Mutating a nanobody against the probable sigma factor RfaY

The target is RfaY, a probable RNA polymerase sigma factor from Pirellulaceae, or possibly one domain of it. Its site consists of helical surfaces and an adjoining acidic loop.

Target sequence: MNTNTPTAVLAAQWVRAQPAVAAFITSMIPDFHDAEEILQQTAVTATEKFAEYDSERPFIAWAIGLARIEALRFRQSRGRDRHVFDSEMLDLMAEAVEQEHKQAAEVRTALKTCLQKTSGRVRQVHELHYGKGMTPRAIAQHLATTENSIFVALHRARNVLRQCIGQQLSRNEA

Starting nanobody: DVQLVESGGGLVQPGGSLRLSCAASESKFVYFAIAWYRQGPGEQRELVAVINSFGFTSYADSVKGRFTISRDNAKNMVYLLMSNLRPEDTAVYYCNRRGRGPWGQGTQVTVSS

Folding the sequences together gives this model.
């Protein structure tokens, strides 16, 4: 009857967004139980912060932004930082979901495919930075090269991945 | 970003009431989450209340039960009704799209006997 109450509006938005949010979380947090806990905390935070939601922005994009924060907070709260995801990778995924109007699972699959296509120094630097959490300075020392060379490689990797993801998602539309 | 204009401030006795207004000139206002902030002398600007386009509201603990945020989309207005005012509510009040865009001049609220 009165499904247009503020609570009903939030519930409808969340139900529509939850599969994409869950897929985003599982792409960054491999443990299923940890991912489920982060999803639950994201839902709580979305409820608490919905008054701050600006509807000019798609709800899914806003919810994924919350999930990114919760995932980072969760990993830090474990008392050690074994694996720091670069906020640039999380932003890349959130950007692709928003711009391509695709589910996060499709974007994650495209990202995985595109990561497999990287090779040489770009792949090596990407794996050290994102996989092992090394700073550009540490990577430069490890590879006996300059910090600037590592910054260039990471920037190039981001652009290549953005273009590759866009191409993968466009092919699926055709 | 959107330009917002605050008004309705003034001098009021403790326990009194005052209604602040936030006006927008931009038609996209109906989609924005609009927040009221306040800044006392020598203090940092703090969030007081927020309302989204769906009418959801949230309040700082210090003002819950005393302040009410509301909106009138037909008039492109957001209001802050302040009741049971206390001396510590004395501040310049600003409305803003959650810290986005330029801050206005604000409107002074002074609570004193």
């Amino acid at each position: 009857m009165n499904t247009n109450t503020p609570t009903a509006v939030l519930a409808a938005q969340w139900v529509r967004a939850q599969p994409a949010v869950a897929a985003f979380i599982t792409s960054m947090i491999p443990d299923f139980h940890d991912a489920e806990e982060i999803l639950q905390q994201t839902a709580v935070t979305a409820t608490e912060k919905f008054a701050e939601y600006d509807s000019e922005r798609p709800f899914i994009a806003w919810a994924i932004g919350l999930a990114r924060i919760e995932a980072l907070r969760f990993r830090q709260s474990r008392g050690r930082d074994r694996h720091v995801f670069d906020s640039e990778m999380l932003d890349l995924m959130a950007e692709a979901v928003e711009q391509e109007h695709k589910q996060a699972a499709e974007v994650r699959t495209a990202l995985k495919t595109c990561l497999q296509k990287t090779s040489g120094r770009v792949r090596q630097v990407h794996e050290l930075h994102y996989g092992k959490g090394m700073t550009p300075r540490a990577i430069a020392q490890h590879l006996a090269t300059t910090e600037n060379s590592i910054f260039v490689a990471l920037h190039r990797a981001r652009n290549v991945l953005r273009q590759c993801i866009g191409q993968q998602l466009s092919r699926n539309e055709a | 970003d959107v330009q917002l204009v605050e008004s309705g401030g003034g001098l009021v006795q403790p326990g009194g009431s005052l209604r602040l207004s936030c006006a927008a000139s931009e038609s996209k206002f109906v989609y924005f989450a609009i927040a009221w902030y306040r800044q006392g002398p020598g203090e940092q600007r703090e969030l007081v209340a927020v309302i989204n386009s769906f009418g959801f509201t949230s309040y700082a603990d210090s003002v819950k039960g005393r302040f009410t945020i509301s909106r009138d989309n037909a008039k492109n207005m957001v209001y802050l009704l302040m009741s049971n005012l206390r001396p510590e509510d004395t501040a310049v009040y600003y409305c803003n799209r959650r810290g986005r865009g330029p801050w206005g001049q604000g409107t002074q609220v002074t609570v004193s006997s």

Every structure and every effect on binding here is a computational call, and none is measured. Numbering runs sequentially along each chain, with no antibody scheme. Target residues are labelled as such, and all others belong to the binder. The parent is the best design so far.

Round 1 makes Y31H in CDR1 and F56Y in CDR2. Y31 hydrogen-bonds through its backbone to target S55, and F56 rests on target P6, F50 and A51. What is the impact on binding strength?

Prediction: It increases, and both mutations carry forward. H31 keeps the backbone bonds. Y56 adds packing on target L10 and hydrogen bonds to the backbone of target P6, T7 and L10. Its hydroxyl may supply the gain, though the mutations are not tested separately.

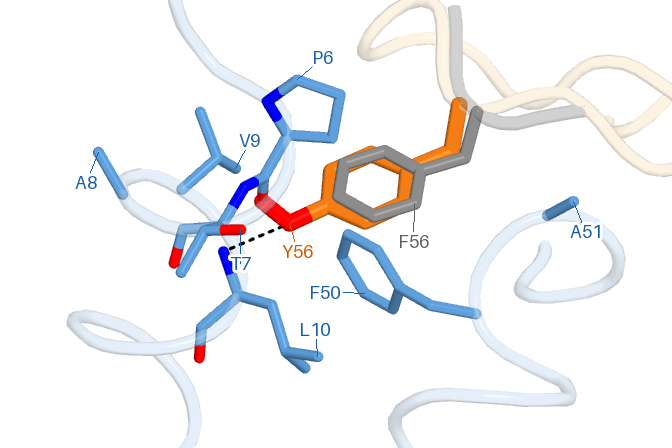
F56Y near target P6, T7, L10, F50 and A51, with the old side chain gray, the new one orange and target residues blue. Each close-up shows one of several predicted models, with close polar atoms joined by dashes; the description keeps to bonds found in a majority of the models.

Round 2 pairs F32K with F54Y. F32, in CDR1, grazes target D54 and E56, while F54, in CDR2, lies against target V9, F50, Y53 and S55. Does the variant gain or lose affinity?

Prediction: It loses affinity. Y54 keeps the same neighbors. K32 forms a salt bridge with target E56 while R97 loses its own, so the lysine may merely replace an existing interaction.

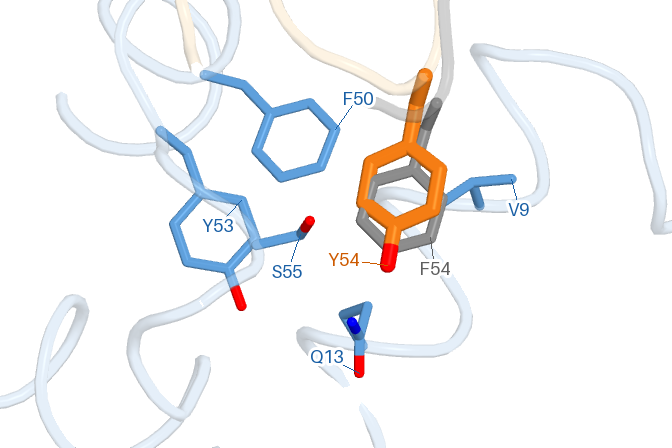
F54Y beside target V9, Q13, F50, Y53 and S55.

Round 3 tries V50Y and Y56L in CDR2. V50 sits against target A51 and E52, and Y56 has its packing and backbone bonds around target P6 and L10. In which direction is binding pushed?

Prediction: Sharply downward, and the parent stays. The model finds no reliable arrangement of the complex. Tyrosine may be too bulky for the valine's place, but the leucine could also contribute.

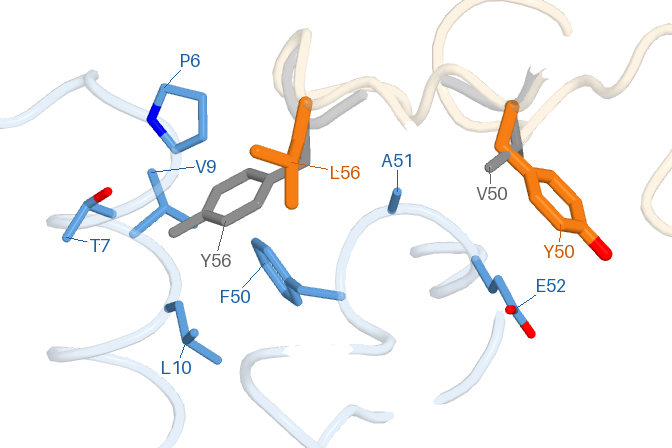
V50Y and Y56L near target P6, L10, F50, A51 and E52.

Round 4 combines Y56M with R97T. Y56 rests on the target's helices, and R97, in CDR3, forms salt bridges with target D54 and E56. What affinity change is expected?

Prediction: None to speak of, so the parent stays. M56 still packs against target P6, F50 and A51, while T97 makes no lasting contact. Apparently this parent can spare both the tyrosine's hydrogen bonds and the arginine's salt bridges.

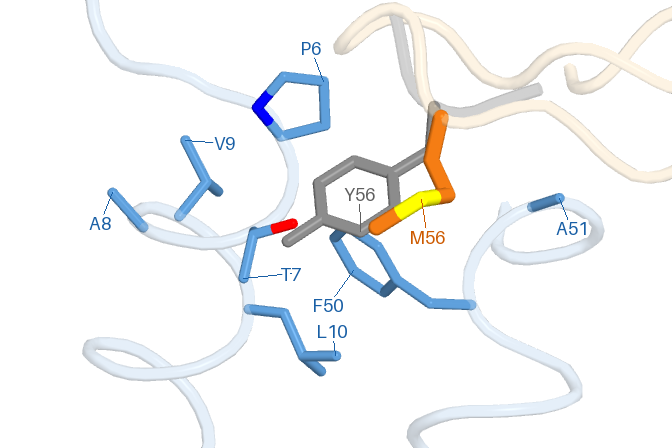
Y56M near target P6, L10, F50 and A51.

Round 5 makes K28L, N52S and R100S. K28, in CDR1, pairs with target E56, and R100, in CDR3, brushes target D54. N52, in CDR2, hydrogen-bonds to the backbone of target F50 and A51. How does binding strength respond?

Prediction: It decreases greatly, and no convincing complex emerges. Serine may be too short to stand in for asparagine, and removing positive charge beside an acidic loop could add to the loss.

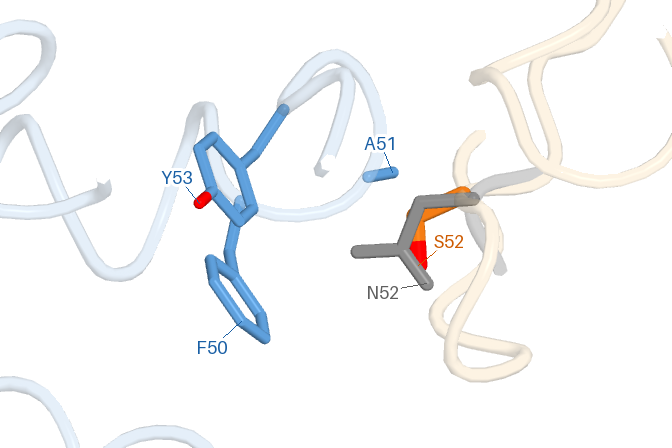
N52S overlaid on the parent's pose, beside target F50, A51 and Y53.

Round 6 joins F32K to R98H. F32 lies at the edge of target D54 and E56. R98, in CDR3, engages target E52 through packing, a salt bridge and a bond to its backbone. Is affinity gained or lost?

Prediction: Much is lost, and the binder's placement becomes uncertain. Histidine is shorter than arginine and mostly neutral, which may matter in this combination, but neither mutation can be singled out.

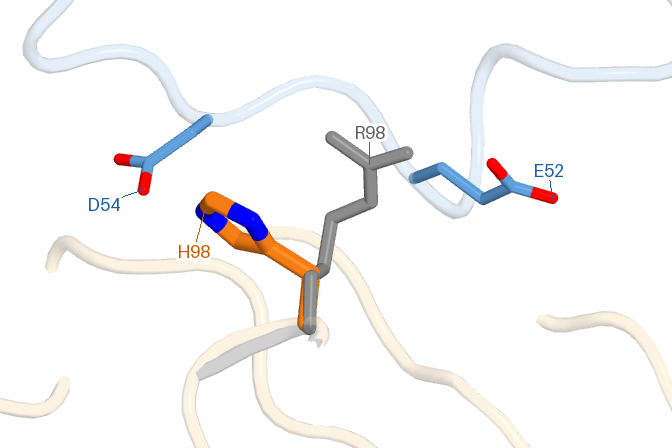
R98H overlaid on the parent's pose, beside target E52 and D54.

Round 7 introduces N52G and F54I. N52 bonds to the backbone of target F50 and A51, and F54 nestles among target V9, F50, Y53 and S55. Which way does binding move?

Prediction: Far downward, with no dependable pose. Glycine removes the amide side chain and isoleucine replaces a flat ring with a branched group, so CDR2 plausibly loses both polar anchoring and fit.

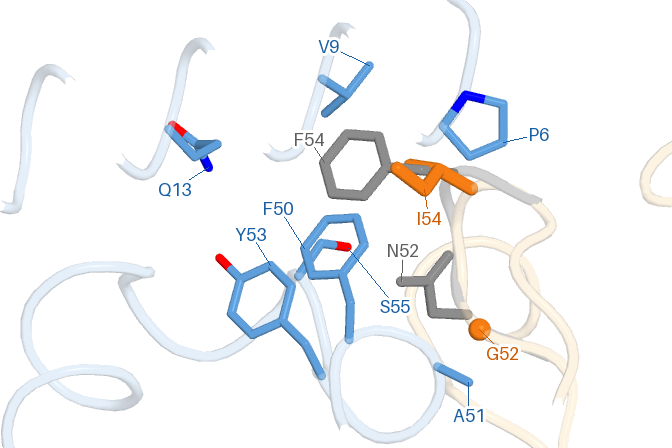
N52G and F54I near target V9, F50, A51, Y53 and S55.

Round 8 tests F32Y and Y56T. F32 scarcely reaches target D54 and E56, while Y56 spans target P6, L10, F50 and A51. What is the expected change in affinity?

Prediction: Essentially none, and neither mutation is kept. Y32 settles against target E56, and T56 retains only target F50 and A51. Either a large side chain at 56 is dispensable here, or the new packing compensates.

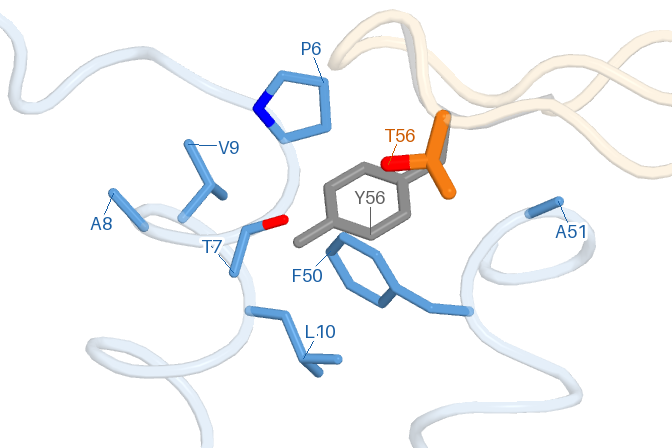
Y56T near target P6, L10, F50 and A51.

Round 9 makes A33G in CDR1 and V50I in CDR2. A33 touches target E52 and D54, and V50 touches target A51 and E52. What happens to binding strength?

Prediction: It decreases. G33 bonds through its backbone to target D54, but neither new residue packs against target E52. N52 gains a bond to the backbone of target Y53, and R100 pairs with target E56. However, the backbone-to-backbone bonds of H31 and N52 disappear, as does R97's bridge to target D54. Small size changes here seem to shift the whole interface.

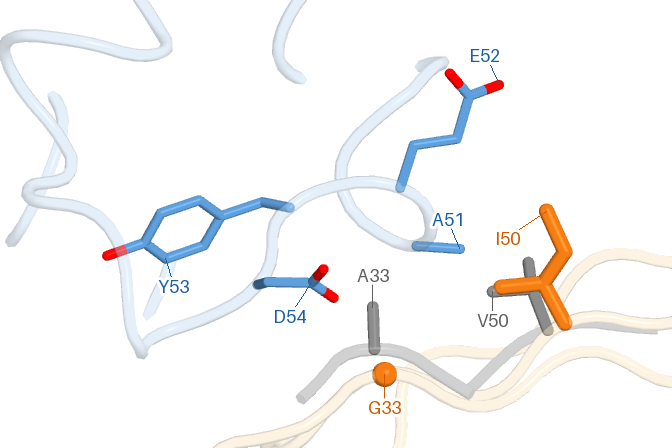
A33G and V50I beside target A51, E52, Y53 and D54.

Round 10 brings together T57P, S58K and R98H. T57 and S58, in CDR2, only skim target A51, while R98 is salt-bridged to target E52. Does the variant gain or lose affinity?

Prediction: It gains a great deal, and all three mutations carry forward. K58 hydrogen-bonds to the backbone of target E48, H98 packs against and hydrogen-bonds to target E52, and N52 adds packing on target F50. P57 remains peripheral but may stiffen the loop. R98H also appears in round 6, so its accompanying mutations evidently matter.

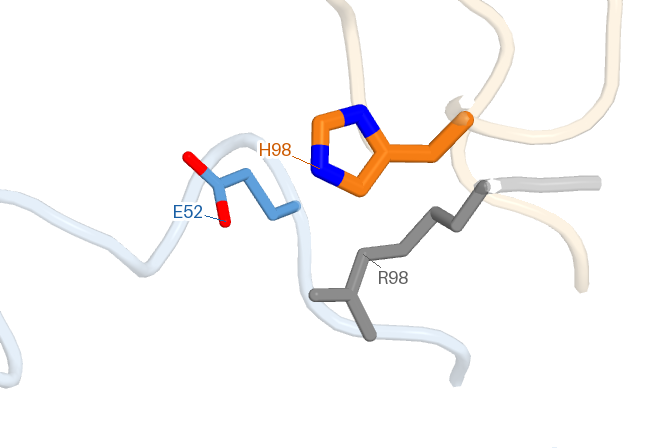
R98H beside target E52.

Round 11 makes H31A, G55F and R97K. H31 now bonds to target S55 through both side chain and backbone, and leans on target E56. G55, in CDR2, grazes target P6, and R97 pairs with target D54 and E56. In which direction is binding pushed?

Prediction: Steeply downward. A31 keeps only the backbone-to-backbone bond and the packing, F55 gains nothing, and K97 has no stable partner. Since round 4 tolerates losing R97's bridges, the missing histidine or the loss of glycine's flexibility may matter more.

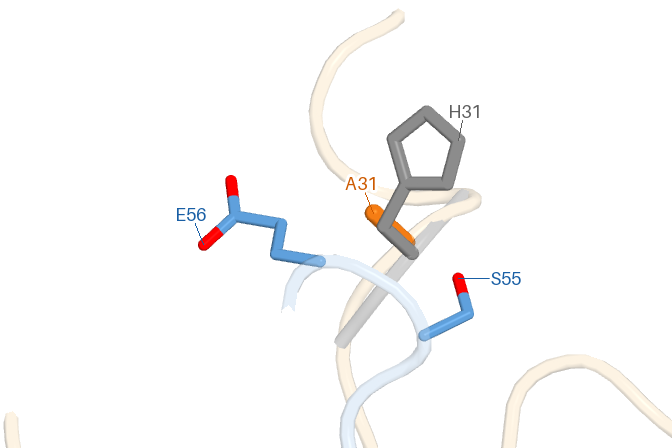
H31A beside target S55 and E56.

Round 12 combines F32K, I34M and F54Y. F32 now rests on target E56, I34 in CDR1 has no regular target contact, and F54 lies among target V9, F50, Y53 and S55. What affinity change is expected?

Prediction: Hardly any, so the parent stays. K32 bridges to target E56, Y54 keeps the ring's contacts, and M34 stays out of the interface. R97 again loses target E56, and H31 loses a backbone bond to target S55. The contacts do not explain why this fares better than round 2.

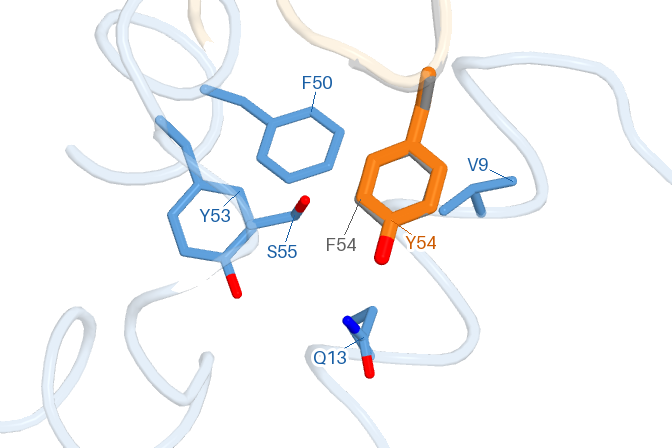
F54Y beside target V9, Q13, F50, Y53 and S55.

Round 13 pairs H31I with Y56T. H31 holds target S55 and E56. Y56 covers target P6, T7, L10, F50 and A51, and now bonds to the backbone of target T47. What is the impact on binding strength?

Prediction: It decreases greatly, leaving no trustworthy pose. Round 8 tolerates Y56T, which casts suspicion on isoleucine's inability to hydrogen-bond through its side chain, although the parent differs.

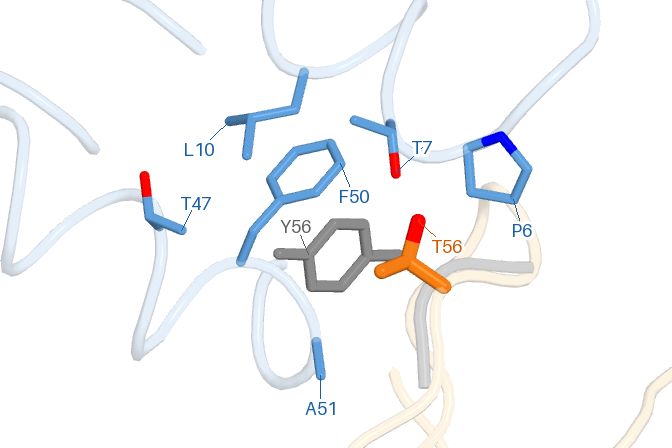
Y56T overlaid on the parent's pose, near target P6, T7, L10, T47, F50 and A51.

Round 14 makes F32K and R97H. F32 leans on target E56, and R97 forms salt bridges with target D54 and E56. Is affinity gained or lost?

Prediction: It is gained, and both mutations carry forward. K32 pairs with target E56, H97 packs against target D54, and both H97 and H98 hydrogen-bond to that aspartate. Earlier F32K variants all retain R97, so the lysine may help once no arginine competes for the same glutamate.

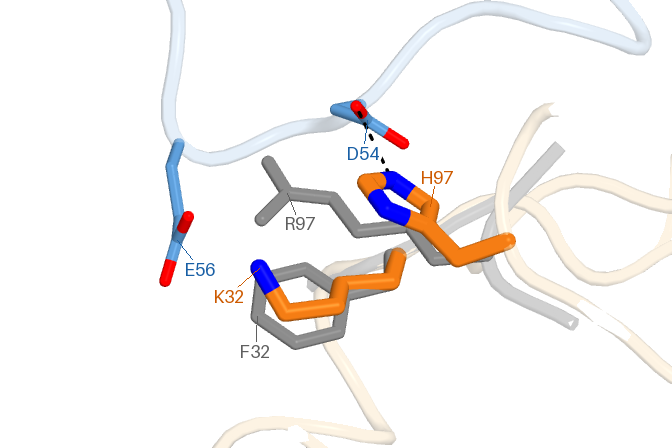
F32K and R97H beside target D54 and E56.

Round 15 tries I51L, F54L and H98Y. I51, in CDR2, brushes target A51. F54 packs among target V9, F50, Y53 and S55, and H98 contacts target E52 and D54. Which way does binding move?

Prediction: Far downward, with no credible placement. As in round 7, an aliphatic residue replaces the ring at 54, although tyrosine crowding the acidic loop could also be responsible.

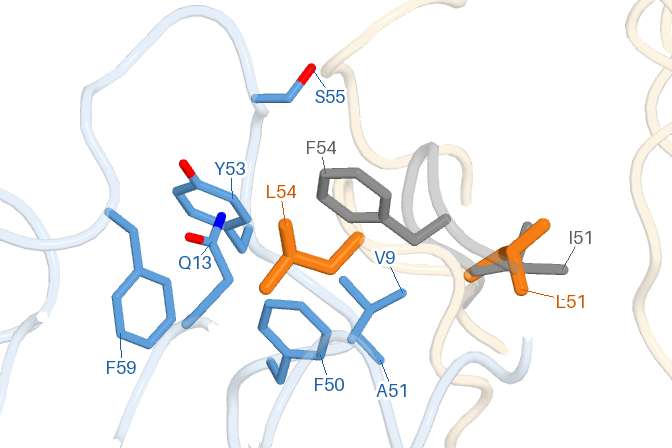
I51L and F54L overlaid on the parent's pose, near target V9, F50, A51, Y53 and S55.

The best design comes from round 14 and carries Y31H, F32K, F56Y, T57P, S58K, R97H and R98H. Its interface is confidently modelled, and it is predicted to bind far better than the start.

Final nanobody: DVQLVESGGGLVQPGGSLRLSCAASESKFVHKAIAWYRQGPGEQRELVAVINSFGYPKYADSVKGRFTISRDNAKNMVYLLMSNLRPEDTAVYYCNHHGRGPWGQGTQVTVSS

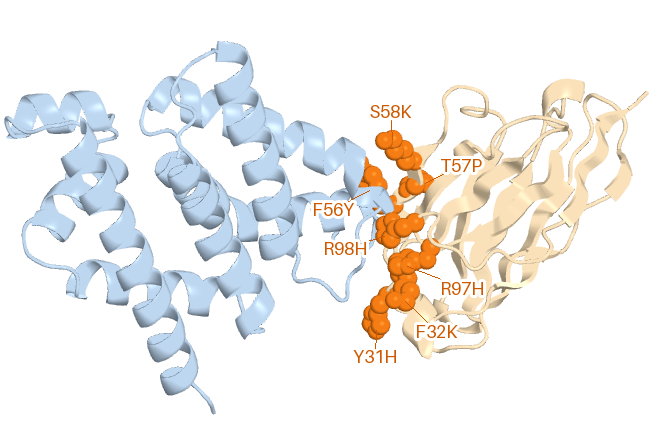
The final complex, with the target pale blue, the binder pale orange and side chains that differ from the start as orange spheres.

No mutation is tested alone, so the lessons are inferences. On the target's helices, the predictions favor an aromatic ring at binder position 54 against target V9 and F50, asparagine at 52 for the backbone of target F50 and A51, and proline at 57 beside a lysine at 58 that reaches target E48. Tyrosine is favored at 56, though smaller residues are sometimes tolerated.

Around the acidic loop, the predictions favor distinct polar partners: H31 and S53 for target S55, K32 for target E56, and histidines at 97 and 98 for target D54, with H98 also resting on target E52. They disfavor resizing A33 and V50, shortening N52, placing aliphatic residues at 31 or 54, and adding K32 while R97 remains.